Interviewer: The target is cell division protein ZapA from Aerococcaceae: MERNLRFKAKIAGKEYTIVGQKSALHLNSVVDIVNNQLQQLTELTPELSNEDRSILMSVNAISDQLMKEQQILELEKEIEQLKTQIESKQSARPNYSRRDQSNSHQVPYERE

The starting design is an antibody Fv: VH: QITLKESGPTLVKPTQTLTLTCTVSGFSMKNSGIHWIRQPPGKALEWLGVIFYGGKKFYNAAFMSRLTITKDNSKNQVVLTMNNMDPVDTATYYCARAVHYAHPLDYWGQGTLVTVSS VL: DIQMTQSPSSLSASVGDRVTITCKASQDISDNLAWYQQKPGKAPKLLIYDAKKLHTGVPDRFSGSGYGTDFTFTISSLQPEDIATYFCQQNDDTSVTFGQGTKLEIK

Designer: Every structure and outcome here comes from prediction rather than measurement, so real binding may differ.

Interviewer: With each chain numbered sequentially, H: and L: marking the binder's heavy and light chains, and target residues unprefixed, what does H:A102T do?

Designer: It is expected to hurt. H:A102, in CDR-H3, has no consistent contact with the target, yet with threonine there the binder cannot be placed reliably. One possibility is that the larger, branched side chain fits the loop poorly. The starting sequence remains the working design.

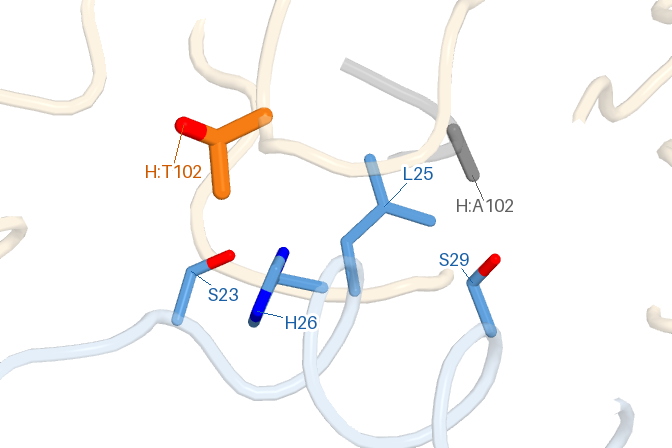
H:A102T is shown near target S23, L25, H26 and S29, with the old side chain gray, the new one orange and target residues blue. Only one of the repeated predictions is pictured each time, with dashes for its possible hydrogen bonds; only those that persist from model to model count as bonds in the text.

Interviewer: What about H:F58L?

Designer: That mutant ranks about the same. In CDR-H2, leucine rests against target N28 as phenylalanine does, so the ring seems dispensable. H:K56 also comes to lie against N28, but hydrogen bonds are lost from H:H100 to S29, L:D92 to L25 and L:T94 to N28. The working design keeps its phenylalanine.

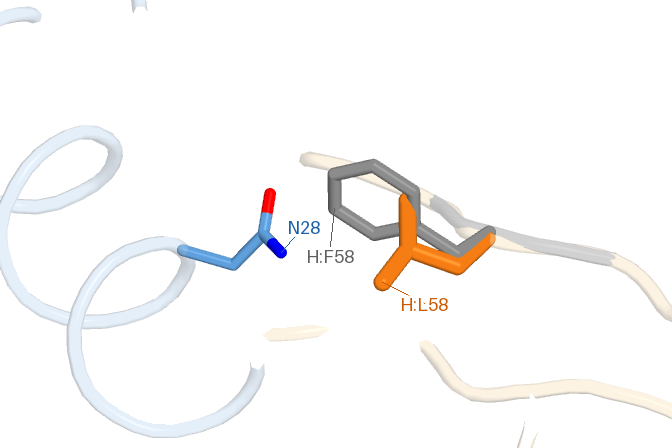
H:F58L is shown beside target N28.

Interviewer: How does L:N32Q fare?

Designer: It ranks far lower. L:N32, in CDR-L1, only brushes target R3 and S23. Glutamine carries the same amide one carbon farther out, a conservative swap on paper, but the mutant has no dependable binding position. Such faint original contacts don't explain so large a drop.

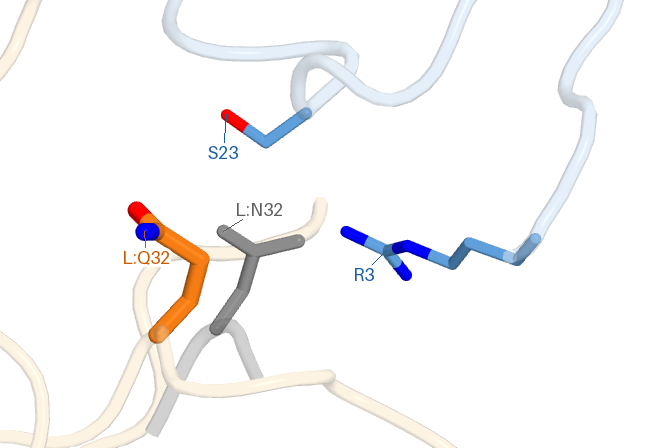
L:N32Q is shown with target R3 and S23.

Interviewer: And L:N32L?

Designer: This is expected to be a weaker binder than the working design. Leucine is close to asparagine in size but cannot hydrogen bond through its side chain, which may suit the polar neighborhood of R3 and S23 poorly. That is only an inference, since the mutant's placement is uncertain.

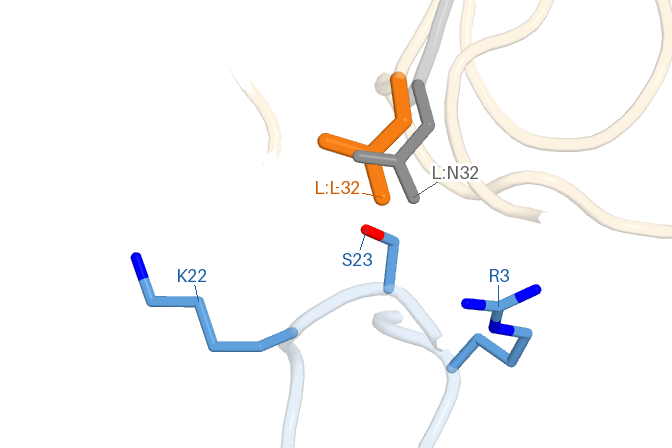
L:N32L appears alongside target R3, K22 and S23.

Interviewer: What happens with H:A102V?

Designer: It is expected to hurt a great deal. Alanine has no stable contact to lose, and the valine mutant gives no trustworthy complex to inspect. Valine and threonine both branch right beside the backbone, so the two results may reflect crowding or a changed CDR-H3 shape.

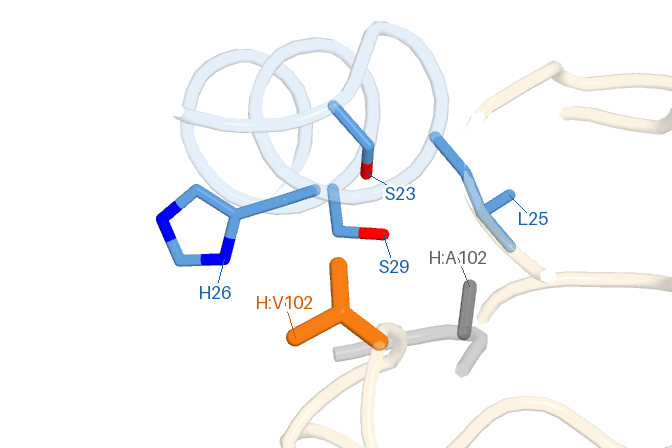
H:A102V is shown with target S23, L25, H26 and S29.

Interviewer: Where does L:N32P rank?

Designer: Far lower than the working design. The light touch on R3 and S23 gives way to an unresolved binding arrangement. Proline restricts the backbone and removes its amide hydrogen, which could distort CDR-L1, though no contacts confirm that.

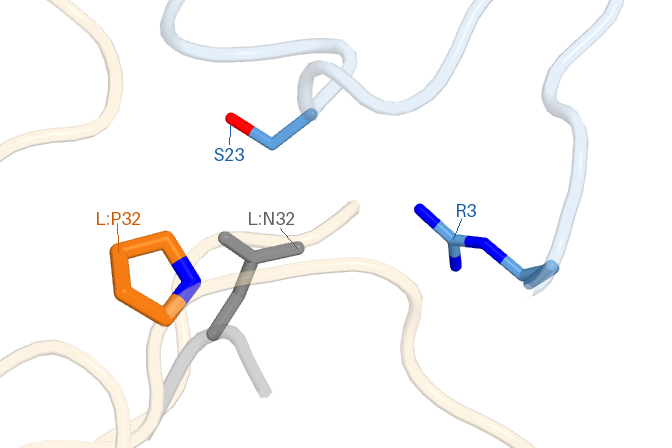
L:N32P is shown near target R3 and S23.

Interviewer: What does H:A102Y do?

Designer: That mutant is expected to be a much weaker binder. A large ring replaces a methyl group that has no regular target partner, and the binder finds no convincing position. With polar, aliphatic and aromatic replacements all ranking below alanine, I infer that this site favors a small side chain.

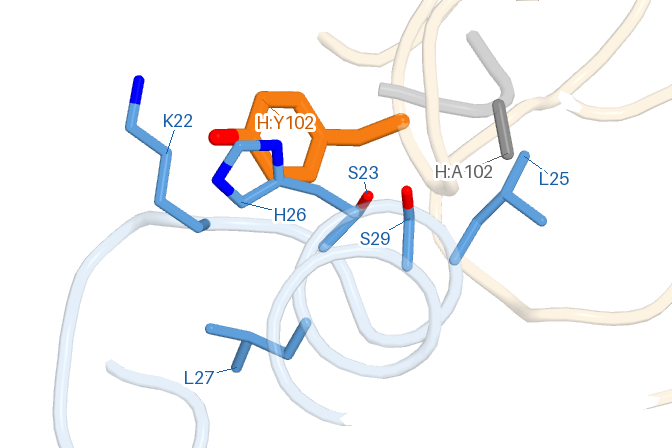
H:A102Y appears among target K22, S23, L25, H26, L27 and S29.

Interviewer: How about H:G55R+H:A102D+L:N32K+L:D92N?

Designer: Together they rank far lower, and the new contacts can't be read reliably. In the working design, L:D92 in CDR-L3 forms a salt bridge with R3, and its backbone hydrogen bonds to the backbones of A24 and L25. Asparagine removes the charge that bridge needs, while L:N32K puts a positive charge near the same arginine. H:G55R enlarges a glycine that grazes D32, and H:A102D alters an apparently sensitive site. Any of them could contribute, and none is kept.

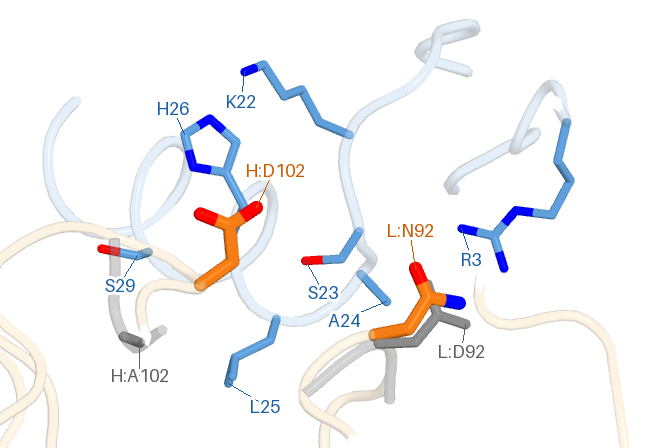
L:D92N and H:A102D are shown with target R3, K22, S23, A24, L25, H26 and S29.

Interviewer: What comes of H:Y53V?

Designer: It is expected to help, and this mutant becomes the working design. The CDR-H2 tyrosine lies against N36. Valine instead sits against I33 and makes a backbone hydrogen bond with D32. A compact hydrophobic side chain is a natural partner for isoleucine, and it may let the loop settle more snugly on the target helix. That apparently outweighs losing the backbone hydrogen bond between H:H100 and S29.

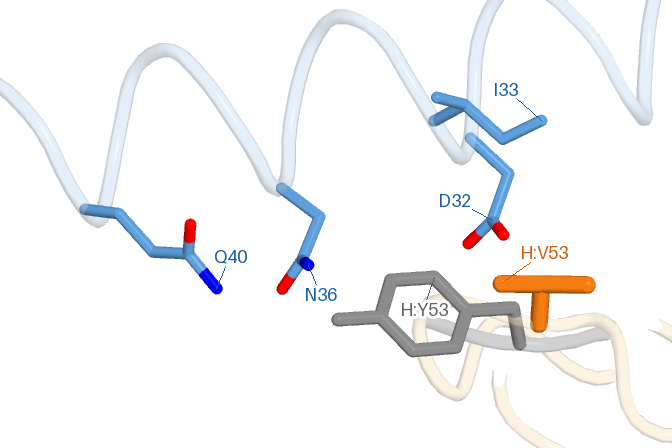
H:Y53V is shown with target D32, I33, N36 and Q40.

Interviewer: And L:N32Y on that background?

Designer: It ranks higher and joins H:Y53V in the working design. Where asparagine only skims R3 and S23, tyrosine lies along K22 and S23 and hydrogen bonds to the backbone of Q21. Its broad ring and terminal hydroxyl seem to give this target loop both a surface to rest on and a polar partner at the needed distance. Glutamine, leucine and proline don't offer that combination.

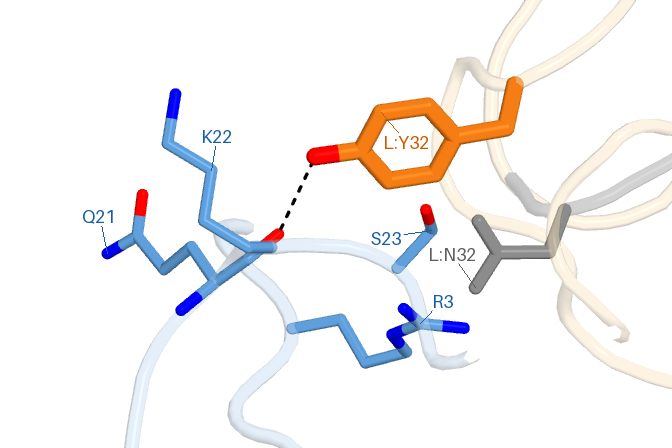
L:N32Y is shown with target R3, Q21, K22 and S23.

Interviewer: What is the outcome for H:G54S+H:F58I+L:I29P+L:Y32W?

Designer: The set is expected to hurt badly, leaving no credible placement for the binder. Beforehand, H:G54 has a backbone hydrogen bond with D32, H:F58 leans on N28, L:I29 grazes R3, and L:Y32 engages Q21 through S23. Tryptophan keeps an aromatic surface but lacks the hydroxyl, serine and proline could each reshape a loop, and isoleucine adds branching near the backbone. Their effects can't be separated, and the working design stands.

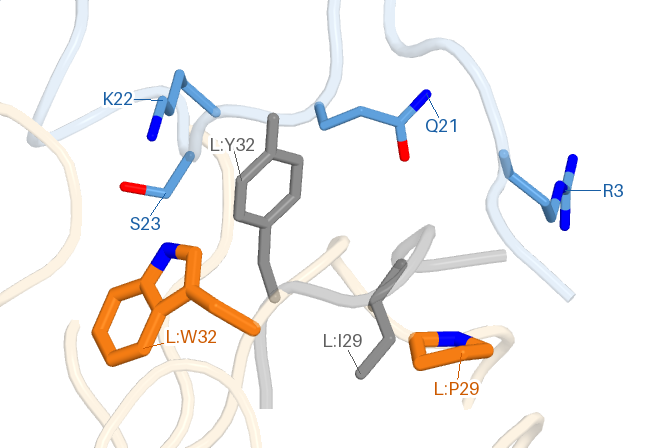
L:Y32W and L:I29P appear with target R3, Q21, K22 and S23.

Interviewer: How does H:V53F+H:K56L+H:V99P+L:Y32D compare?

Designer: It ranks far lower, with a complex too uncertain to interpret. Phenylalanine returns bulk to the spot where valine meets I33. Leucine removes the positive charge of H:K56, which lies against the acidic D32 and shares a backbone hydrogen bond with it. Aspartate gives up the ring that covers K22 and S23. H:V99 has no lasting target contact, but proline could bend CDR-H3. Each is a plausible cost, though none is isolated.

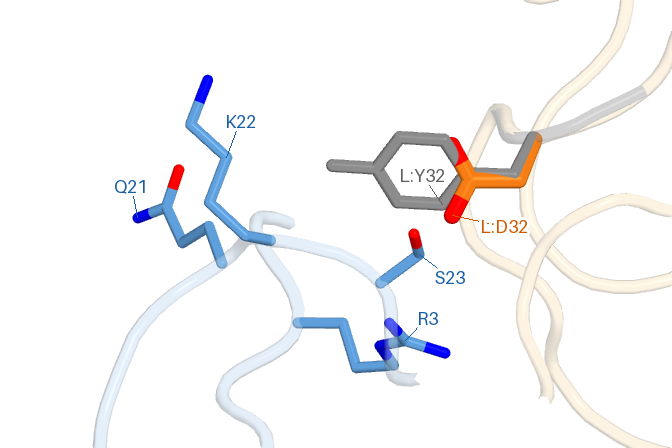
L:Y32D is shown near target R3, Q21, K22 and S23.

Interviewer: What about H:F58L+H:V99E+L:S95P+L:V96L?

Designer: This mutant is expected to be a stronger binder, and all four swaps enter the working design. Their own contacts hardly change: H:L58 still rests on N28, L:L96 brushes target L25 as valine does, and neither H:99 nor L:95 holds the target before or after.

The differences lie elsewhere. H:G55 gains a backbone hydrogen bond with D32, H:K56 a hydrogen bond to N28, and H:Y101 one to K22. Meanwhile L:N91 and L:T94 lose their packing against L25, and L:T94 its bond to N28. The swaps may work indirectly by adjusting the loops. H:F58L alone is neutral in the starting design, and no single swap can take the credit here.

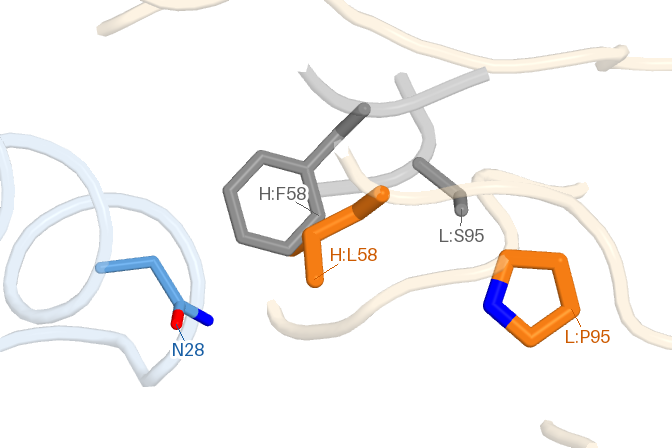
H:F58L and L:S95P are shown with target N28.

Interviewer: Where does H:L58F+H:E99L+L:Y32N+L:H55Y land?

Designer: It ranks lower, so it isn't adopted. L:Y32 hydrogen bonds to the backbones of Q21 and S23 and lies over K22 and S23, whereas asparagine just grazes R3 and S23. H:58 meets N28 either way, and H:99 and the CDR-L2 position L:55 remain without regular contacts. The binder also shifts, bringing L:L96 against target L25 but breaking the bonds from H:G55 to D32, H:K56 to N28 and H:Y101 to K22. Losing the tyrosine probably matters, given its result as a single swap, but the others may share the cost.

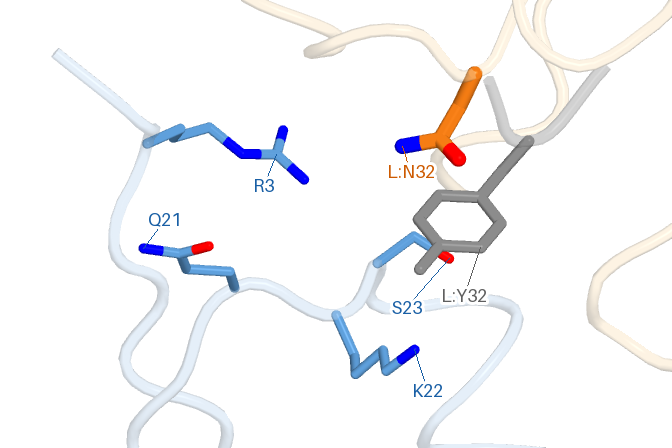
L:Y32N is shown with target R3, Q21, K22 and S23.

Interviewer: What does H:G55A do?

Designer: It is expected to make little difference. Glycine's backbone hydrogen bond with D32 goes, and alanine makes only glancing contact there. That bond seems expendable, perhaps because neighboring CDR-H2 residues also hold D32. The working design keeps glycine.

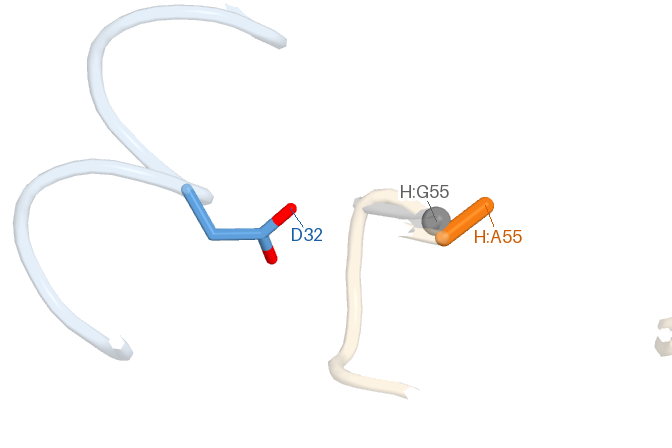
H:G55A is shown beside target D32.

Interviewer: And H:K56E+H:L58F+L:I29V+L:D92E?

Designer: That is expected to be a much weaker binder, with no well-defined position on the target. H:K56 hydrogen bonds to N28 and sits against D32, so glutamate there could be repelled by the target's aspartate. L:D92E keeps its charge, but the extra length might upset the salt bridge to R3 or the backbone pairing with A24 and L25. The other swaps alter the side chain resting on N28 and a marginal contact with R3. The drop can't be assigned to any one of them.

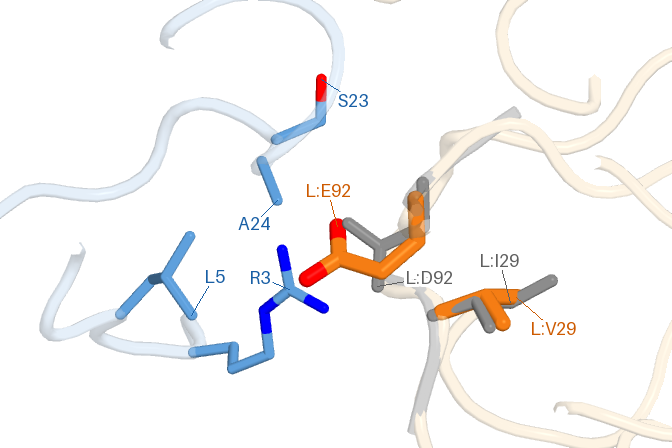
L:D92E and L:I29V appear with target R3, L5, S23 and A24.

Interviewer: Which design ranks highest overall?

Designer: The one carrying H:Y53V+H:F58L+H:V99E+L:N32Y+L:S95P+L:V96L. It ranks far higher than the start, and its interface is predicted with confidence.

Its sequence is: VH: QITLKESGPTLVKPTQTLTLTCTVSGFSMKNSGIHWIRQPPGKALEWLGVIFVGGKKLYNAAFMSRLTITKDNSKNQVVLTMNNMDPVDTATYYCARAEHYAHPLDYWGQGTLVTVSS VL: DIQMTQSPSSLSASVGDRVTITCKASQDISDYLAWYQQKPGKAPKLLIYDAKKLHTGVPDRFSGSGYGTDFTFTISSLQPEDIATYFCQQNDDTPLTFGQGTKLEIK

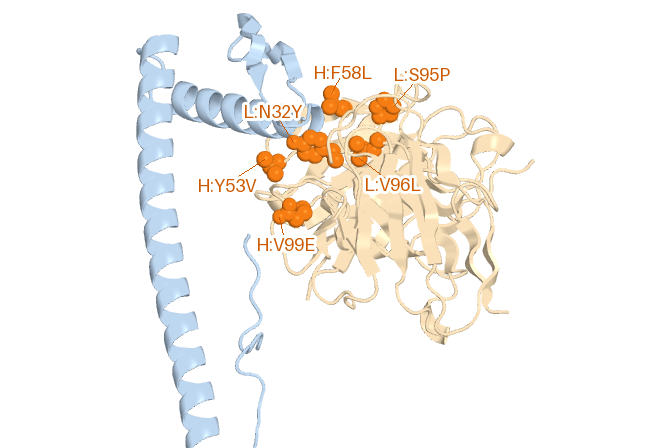
The whole final complex is shown with the target pale blue, the binder pale orange and side chains that differ from the start as orange spheres.

Interviewer: What does this target want from a binder?

Designer: Along the target helix, the predictions favor a CDR-H2 that holds D32 through backbone hydrogen bonds from H:53 to H:56. They favor a compact hydrophobic residue at H:53 against I33, and the best design retains lysine at H:56 beside D32 and N28. Either leucine or phenylalanine serves at H:58. Rings cover more of the helix, with H:F52 spanning L25 to D32 and H:Y101 and H:H103 meeting H26, although no swap tests those three.

On the target's loops, they favor tyrosine at L:32, lying over K22 and S23 while bonding to the target backbone. Aspartate at L:92 pairs with R3, which L:D28 and the framework residue L:Y67 also contact.

They argue against enlarging H:A102, even though it has no consistent contact, and against glutamine, leucine or proline at L:32. More tentatively, because the evidence comes only from combined swaps, they favor keeping glycine at H:54, the positive charge at H:56 and the short acidic side chain at L:92.